An arginine flanked by two lysines gives one strand of this target, a STAS/SEC14 domain-containing protein from a Verrucomicrobiota bacterium, a distinctly positive face. That strand and the helices beside it formed the site for a 65-residue minibinder.

Target sequence: MMNPEPIEYTLRSYPRFPRYWYYPKFRLATWHPTGVLTDAVADQIIEFIEMQEHDQDELFDRYTDFSGLTKVRLKVNHIFEIARRRRSAREPVNSAFFADQPVTLSIAKMYEGLMERAMITVRVFEKRETAAEWLDVPLQILYPPSKKK

Starting binder: MKVRKIPVKDDELIYKLNNGSTITVPIPTDDDLELLIDIDLKTGELEVYYVDKDGNETEVELKEQ

This is the structural model for those sequences.
Amino acid sequence: MMNPEPIEYTLRSYPRFPRYWYYPKFRLATWHPTGVLTDAVADQIIEFIEMQEHDQDELFDRYTDFSGLTKVRLKVNHIFEIARRRRSAREPVNSAFFADQPVTLSIAKMYEGLMERAMITVRVFEKRETAAEWLDVPLQILYPPSKKK
Amino acid sequence: MKVRKIPVKDDELIYKLNNGSTITVPIPTDDDLELLIDIDLKTGELEVYYVDKDGNETEVELKEQ
């Protein structure tokens, strides 16, 4: 019998930040939210990123996967406040958003525009493959990690 | 807080869908009101509310263009 041989990469999970992971080999933080994206949930991604920035000396890229969302419930001004806060970052890193639905794509594109010319380079992708190519990471880590057996 | 640089008009936000449709959402004239978008991603239904400083929500009548 031939074994399937996917590469398993070391990842970190965080009890206070569910659905967030960090891959040290690739210096990549990933987020795979499900359910409703509210202002509070959007604040948690920012809190996680800022915690990682404070606790680590190394720069890291970010990947946000909107494909698991079922609803968006956001104040428009809150999105602008997040962008204003994130434009103050001084480290040149990449932030990829994956959105495969028209509405989530439009919201991600609005944020991309708000972050134009910031030190954080934001780009939006309709396919995981193109996000993986841009981030220079294996495609498999851009899918939600499997549940532990 | 006032944000006016995304819309085509000074007093409206224009939300463009991938299928070419647009939804026009008026920017509140009262600085104490915020705009809340509520989108069901399985049906594509969009609802918009004004939210006051006490958290009360009032549904905005939408016009599709």
């Amino acid at each position: 019998m031939m074994n399937p041989e996917p590469i398993e990469y070391t990842l970190r999970s965080y009890p206070r930040f569910p659905r967030y992971w960090y891959y040290p080999k690739f210096r990549l933080a990933t987020w795979h939210p499900t359910g409703v994206l509210t202002d509070a949930v959007a604040d948690q991604i920012i809190e996680f990123i800022e915690m990682q920035e404070h606790d680590q000396d190394e720069l890291f890229d970010r990947y946000t996967d909107f494909s698991g969302l079922t609803k968006v419930r956001l104040k428009v001004n809150h999105i602008f406040e997040i962008a204003r806060r994130r434009r103050s970052a001084r480290e040149p890193v990449n932030s990829a958003f994956f959105a495969d639905q028209p509405v989530t794509l439009s919201i991600a594109k609005m944020y991309e525009g708000l972050m134009e010319r910031a030190m954080i380079t934001v780009r939006v992708f309709e396919k995981r493959e193109t996000a993986a190519e841009w981030l220079d990471v294996p495609l498999q880590i851009l899918y939600p990690p499997s549940k532990k057996k | 807080m006032k944000v006016r640089k995304i819309p085509v008009k000074d007093d409206e936000l224009i939300y463009k869908l991938n299928n070419g449709s647009t939804i026009t959402v008026p920017i509140p004239t009262d600085d104490d009101l915020e705009l809340l978008i509520d989108i069901d991603l399985k049906t594509g239904e969009l609802e918009v509310y004004y939210v006051d400083k006490d958290g009360n929500e009032t549904e905005v009548e939408l016009k599709e263009q």

Every structure and every verdict on binding here was computed, not measured. Residues cited with numbers up to 65 are the binder's, and all higher ones are the target's.

In the starting model, the binder's fourth strand paired with the target, with backbone hydrogen bonds from L35 to V76, I37 to L74 and I39 to V72, and the loop residue L41 added one to T70. Binder E34, D38 and E57 formed salt bridges with the target's basic trio of K71, R73 and K75, while I6 on the first strand rested against target M110.

## Candidate 1: L35->W

With L35->W in place, the binder appeared in the prediction to fall far short of the starting design. The leucine, on the fourth strand, had both hydrogen-bonded to target V76 through its backbone and packed against it. Tryptophan gave no reliable pose, so I can only infer that its large ring crowded the strand pairing. The starting design remained the current lead.

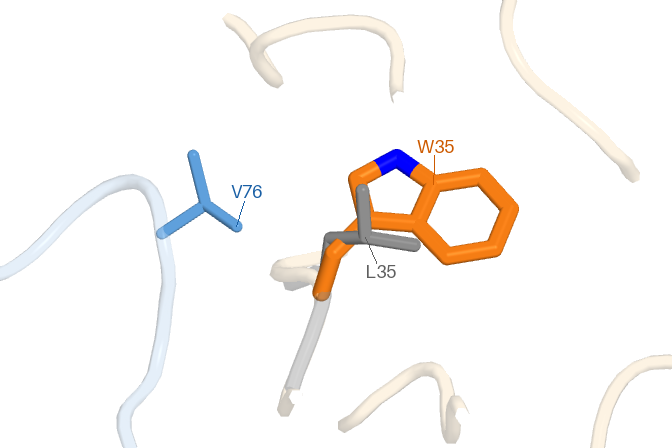
L35->W beside target V76, with the old side chain in gray, the new one in orange and the target in blue. Only one of the repeated predictions is pictured each time, with dashes for its possible hydrogen bonds; only those that persist from model to model count as bonds in the text.

## Candidate 2: I6->T and E34->M

My reading of the prediction was that I6->T with E34->M weakened binding severely. Binder I6 had made a hydrophobic contact with target M110, and E34 a salt bridge with K75. Threonine offers less nonpolar surface and methionine has no charge, but the complex could not be placed with confidence and neither swap was tried alone. Both were dropped.

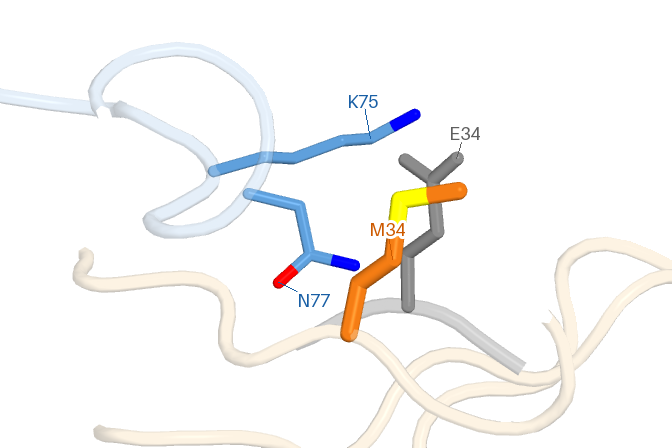
E34->M with target K75 and N77.

## Candidate 3: K5->S

With K5->S in place, predicted binding rose. The first-strand lysine had had no consistent partner, and the serine only grazed target S106. However, the pose shifted: binder V3 now met V103, the backbone of I6 hydrogen-bonded to S106, and V8 reached M110. Removing a long, charged side chain may have let this strand settle against the target helix. This became the current lead.

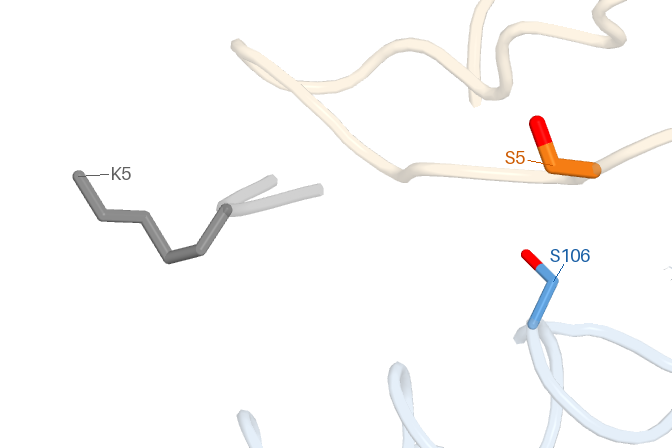
K5->S near target S106, with the old binder laid onto the new pose.

## Candidate 4: E34->T and L35->F

Under E34->T and L35->F, interaction with the target was predicted to be strongly disfavoured. Threonine still lay against K75 and N77, trading the K75 salt bridge for a hydrogen bond to the N77 backbone. Phenylalanine kept the backbone pairing with V76 but lost leucine's packing there and its backbone bond to N77. Given the tryptophan result, I suspect position 35 takes aromatic rings poorly, though threonine may have contributed. Neither was kept.

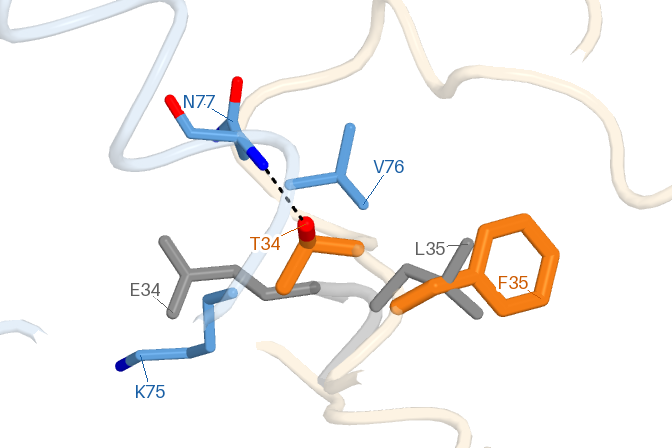
E34->T and L35->F with target K75, V76 and N77.

## Candidate 5: V8->P and E34->K

The binder with V8->P and E34->K was predicted to underperform the current lead by a wide margin. Proline lost valine's contact with target M110, while lysine stayed against K75 and N77 without a salt bridge. The pose moved, bringing binder I37 onto V76 but separating V3 from V103 and breaking the bond from I6 to S106. Proline lacks a backbone NH and may have distorted the first strand. The pair was discarded.

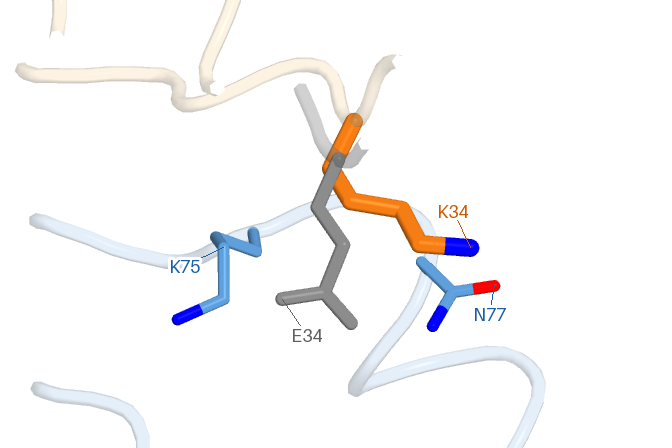
E34->K with target K75 and N77.

## Candidate 6: R4->H

When R4->H was introduced, the computed verdict for binding was no real change. The first-strand arginine had only brushed target P102 and V103, whereas histidine sat against P102. Meanwhile binder V3 lost its packing with V103, and L35 with V76, so gain and losses may have cancelled. The current lead stood.

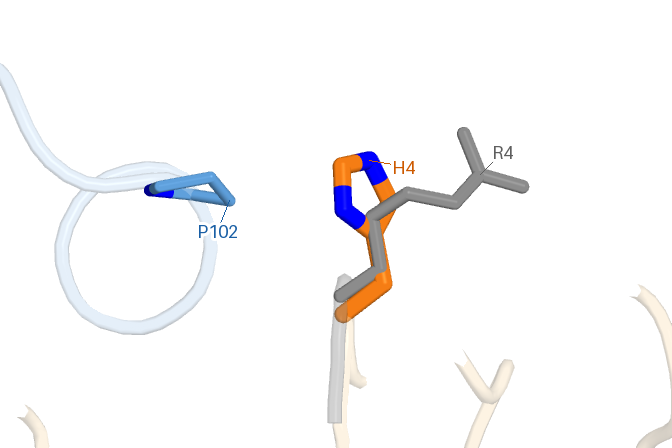
R4->H beside target P102.

## Candidate 7: K16->I and E34->K

With K16->I and E34->K in place, the modelled binder appeared to outbind the current lead. Position 16, on the second strand, had no lasting target contact either way. K34 lay along K75 and N77 and this time formed a salt bridge with target E81. Binder I27 and I37 gained contact with V76 and the P28 backbone bonded to N77, although V3 and L35 lost their packing.

Position 34 could evidently find a partner with either charge, which makes proline the likelier culprit in candidate 5. The credit here could not be divided, and both swaps were carried forward.

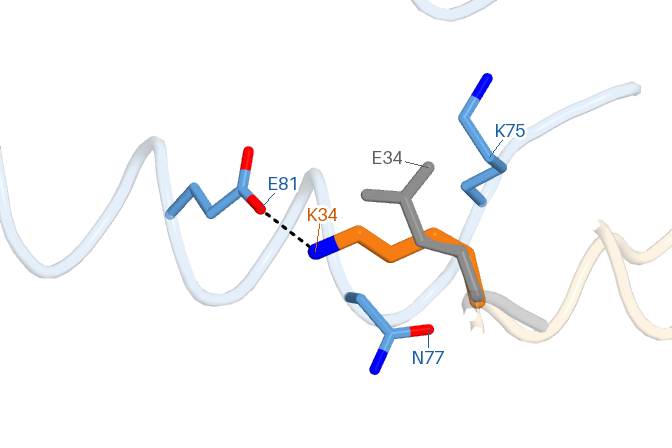
E34->K with target K75, N77 and E81.

## Candidate 8: E45->D

Going by the prediction, E45->D left binding essentially unchanged. The swap shortened an acidic side chain on the fifth strand by one carbon, and neither version engaged the target consistently. It was not retained.

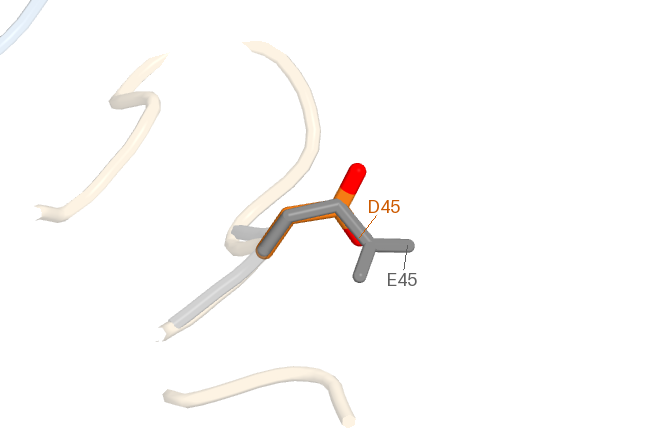
E45->D, with no target residue close enough to draw.

## Candidate 9: I6->F and P7->Y

With I6->F and P7->Y in place, computed binding went up. Isoleucine had been touching target V103 and I107. Phenylalanine lay across S106, I107 and M110 and preserved the backbone bond to S106. Tyrosine gave up proline's glancing contact with S106, while binder V8 gained target F80 and I27 left V76.

A broad ring plausibly suits this largely nonpolar helix face, but replacing proline could also have relaxed the first strand. Both swaps entered the current lead.

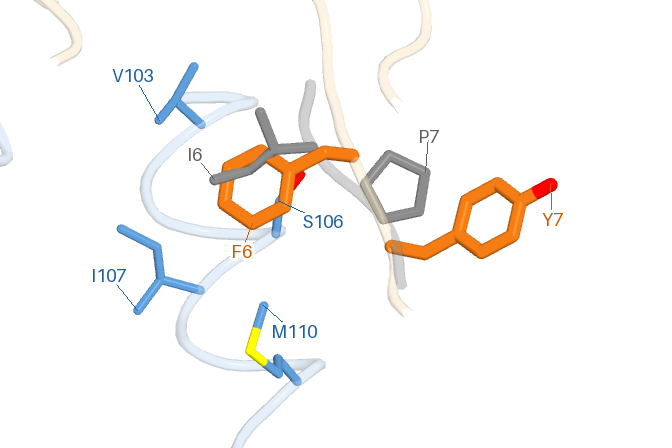
I6->F and P7->Y with target V103, S106, I107 and M110.

## Candidate 10: L36->I and L41->F

Under L36->I and L41->F, the modelled interaction was heavily disfavoured. Binder L36 had spanned target R73, L74 and K75, but isoleucine, which branches closer to the backbone, reached only K75. In the loop, F41 kept all of leucine's neighbours, from L69 through V72 plus Q101, V103 and T104, and its backbone bond to T70.

New contacts from binder F6 to V103 and from I27 and L35 to V76 did not compensate. The visible loss was at 36, though a tight fit at 41 was also possible. Both were rejected.

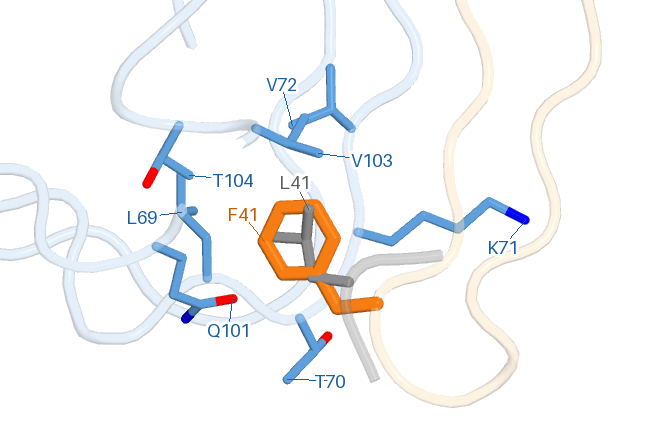
L41->F among target L69, T70, K71, V72, Q101, V103 and T104.

## Candidate 11: F6->K and E57->Q

The binder with F6->K and E57->Q was expected to bind far more weakly than the current lead. Lysine retained the contacts with target S106 and I107 but lost M110. On the sixth strand, glutamine merely skimmed R73, where glutamate had formed a salt bridge. Either placing a charge on a hydrophobic patch or removing an ion pair could explain the drop, and neither swap was kept.

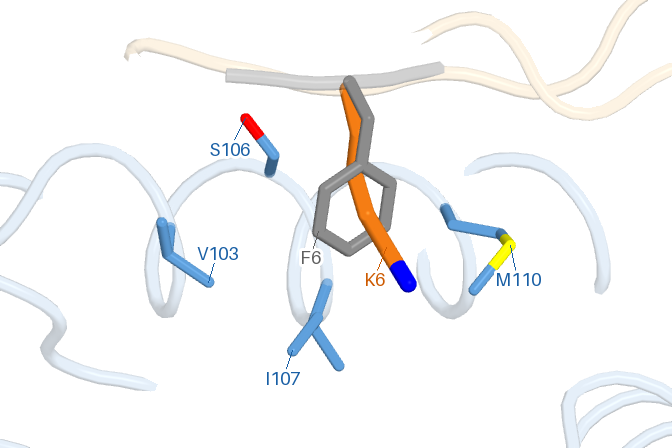
F6->K with target V103, S106, I107 and M110.

## Candidate 12: R4->H

When R4->H was introduced again, now on a different background, the predicted verdict was improvement. As before, histidine replaced arginine's faint contacts with packing against target P102, a ring against a ring. This time binder S5 also settled onto P102, although V8 lost F80. The same swap had been neutral in candidate 6, so its value apparently depended on the intervening changes, perhaps those nearby at 6 and 7. It joined the current lead.

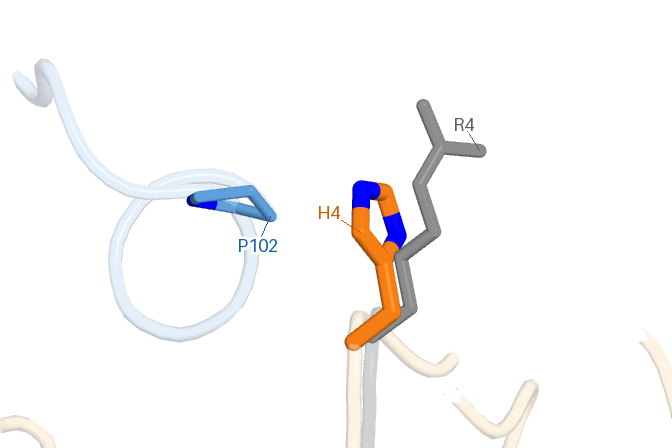
R4->H next to target P102.

## Candidate 13: S21->G and E45->D

With S21->G and E45->D in place, the binder appeared to match the current lead in predicted binding. These positions, on the third and fifth strands, held no stable contact with the target before or after. Neither swap went forward.

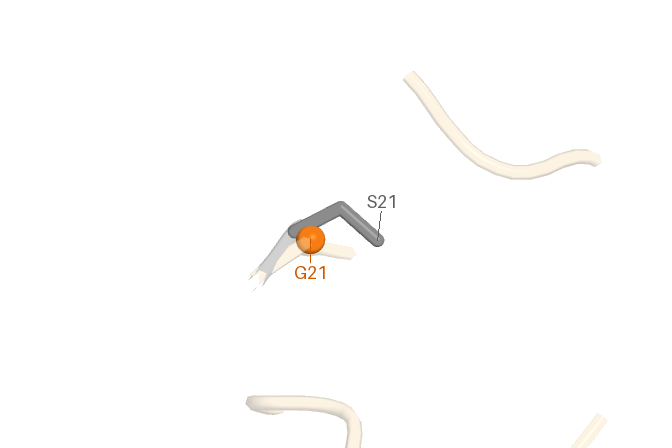
S21->G, with no target residue near enough to show.

## Candidate 14: Y15->F and D54->N

I took from the prediction that Y15->F with D54->N strengthened binding. One swap removed a hydroxyl on the second strand and the other a negative charge in a loop, but neither position engaged the target in either form. Binder V8 did regain target F80, hinting at an indirect effect. Beyond that, the contacts did not explain the gain. Both swaps were adopted.

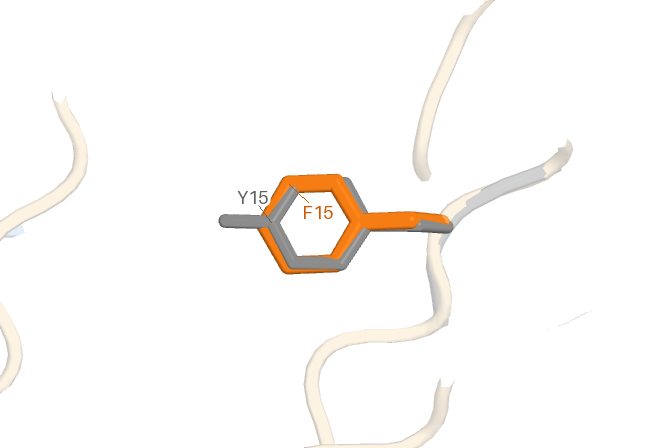
Y15->F, with no target residue within drawing distance.

## Candidate 15: V3->I

With V3->I in place, modelled binding stayed level. This loop residue near the binder's N-terminus only grazed target V103, and an extra carbon did not turn that into real packing. The current lead kept its valine.

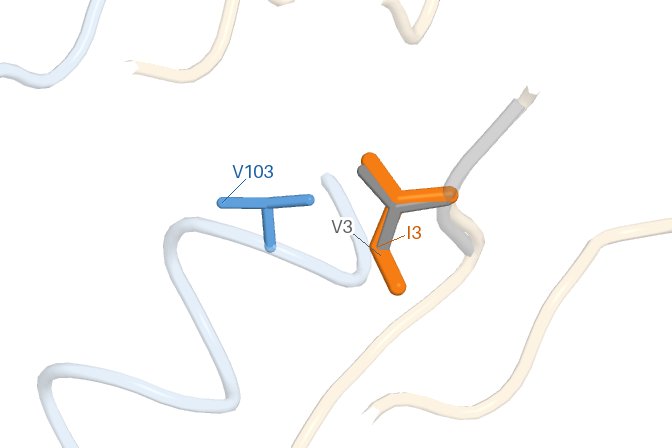
V3->I near target V103.

## Candidate 16: Y49->F

Under Y49->F, interaction with the target was predicted to be largely unaffected. Both rings, on the fifth strand, made only marginal contact with target R73, suggesting that the hydroxyl contributed little there. Tyrosine stayed.

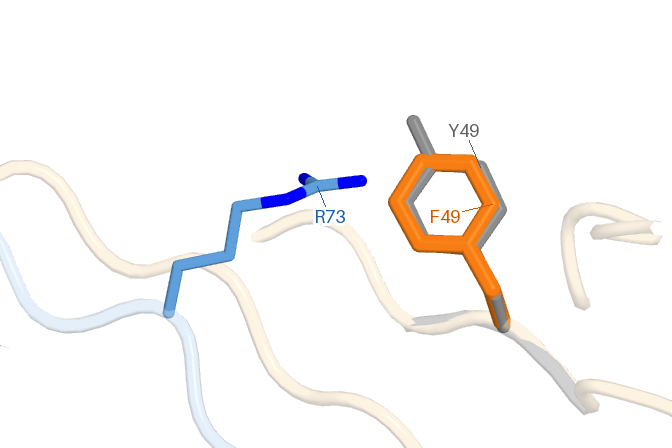
Y49->F near target R73.

## Candidate 17: K34->Y

The binder with K34->Y roughly matched the current lead in computed binding. Tyrosine kept the contacts with target K75 and N77, added packing against H78 and E81, and replaced the E81 salt bridge with a hydrogen bond. Binder I27 and the L33 backbone also picked up N77. The wider footprint may simply have offset the lost ion pair, and lysine was retained.

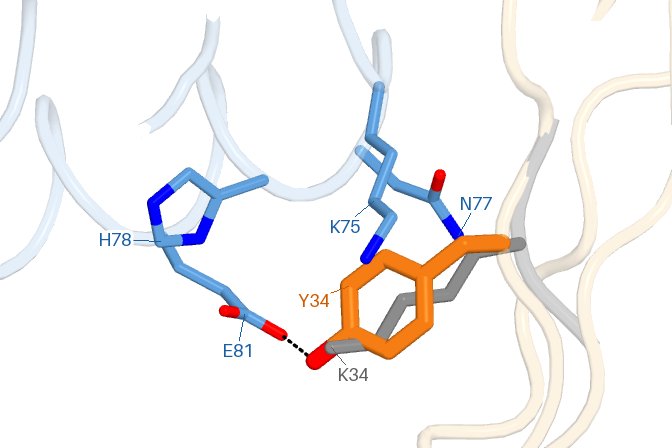
K34->Y with target K75, N77, H78 and E81.

## Candidate 18: I39->W

When I39->W was introduced, the computed verdict for binding was impairment. Isoleucine, on the fourth strand, had packed against both target V72 and V103. Tryptophan kept V103 and the backbone bond to V72 but no longer packed against V72, probably because the flat indole fitted that space less well than a compact, branched chain. The swap was dropped.

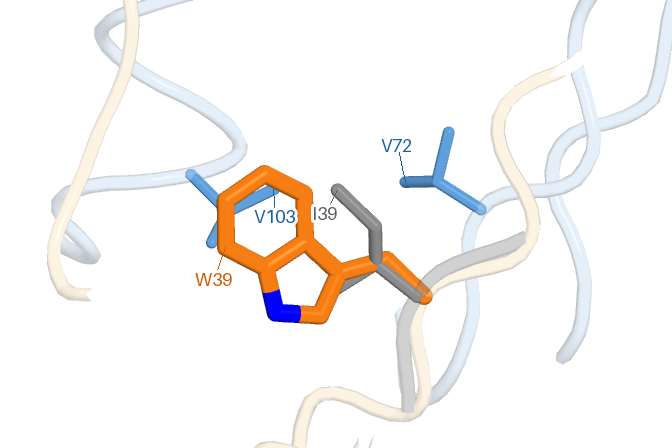
I39->W with target V72 and V103.

## The overall best design

The best design was candidate 14, carrying R4->H, K5->S, I6->F, P7->Y, Y15->F, K16->I, E34->K and D54->N. It was predicted to bind far better than the start, with a confidently modelled interface.

Final binder: MKVHSFYVKDDELIFILNNGSTITVPIPTDDDLKLLIDIDLKTGELEVYYVDKNGNETEVELKEQ

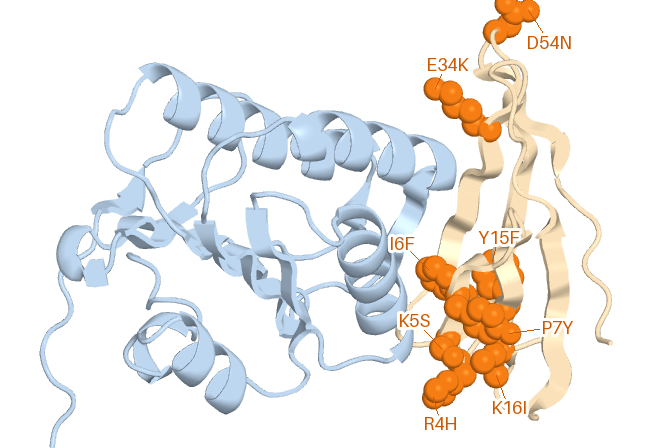
The whole final complex, with the target in pale blue, the binder in pale orange and the side chains that differ from the start as orange spheres.

The predictions favoured a binder that paired its backbone with target T70 through V76 and kept aliphatic side chains at L35, L36, I37, I39 and L41. Acidic D38 and E57 complemented target K71 and R73, though neither was tested alone. Position 34 was more permissive, with lysine and tyrosine serving about equally beside target E81. Against the helix from P102 to M110, the preferred first strand had histidine at 4, a small serine at 5, phenylalanine at 6 and valine at 8, which also reached target F80.

What the predictions most clearly argued against was tryptophan at binder position 35 or 39. Phenylalanine at 35 or 41, isoleucine at 36, proline at 8, a polar or charged residue at 6 and loss of the acid at 57 also looked best avoided, although each of those came with a second swap that may have shared the blame.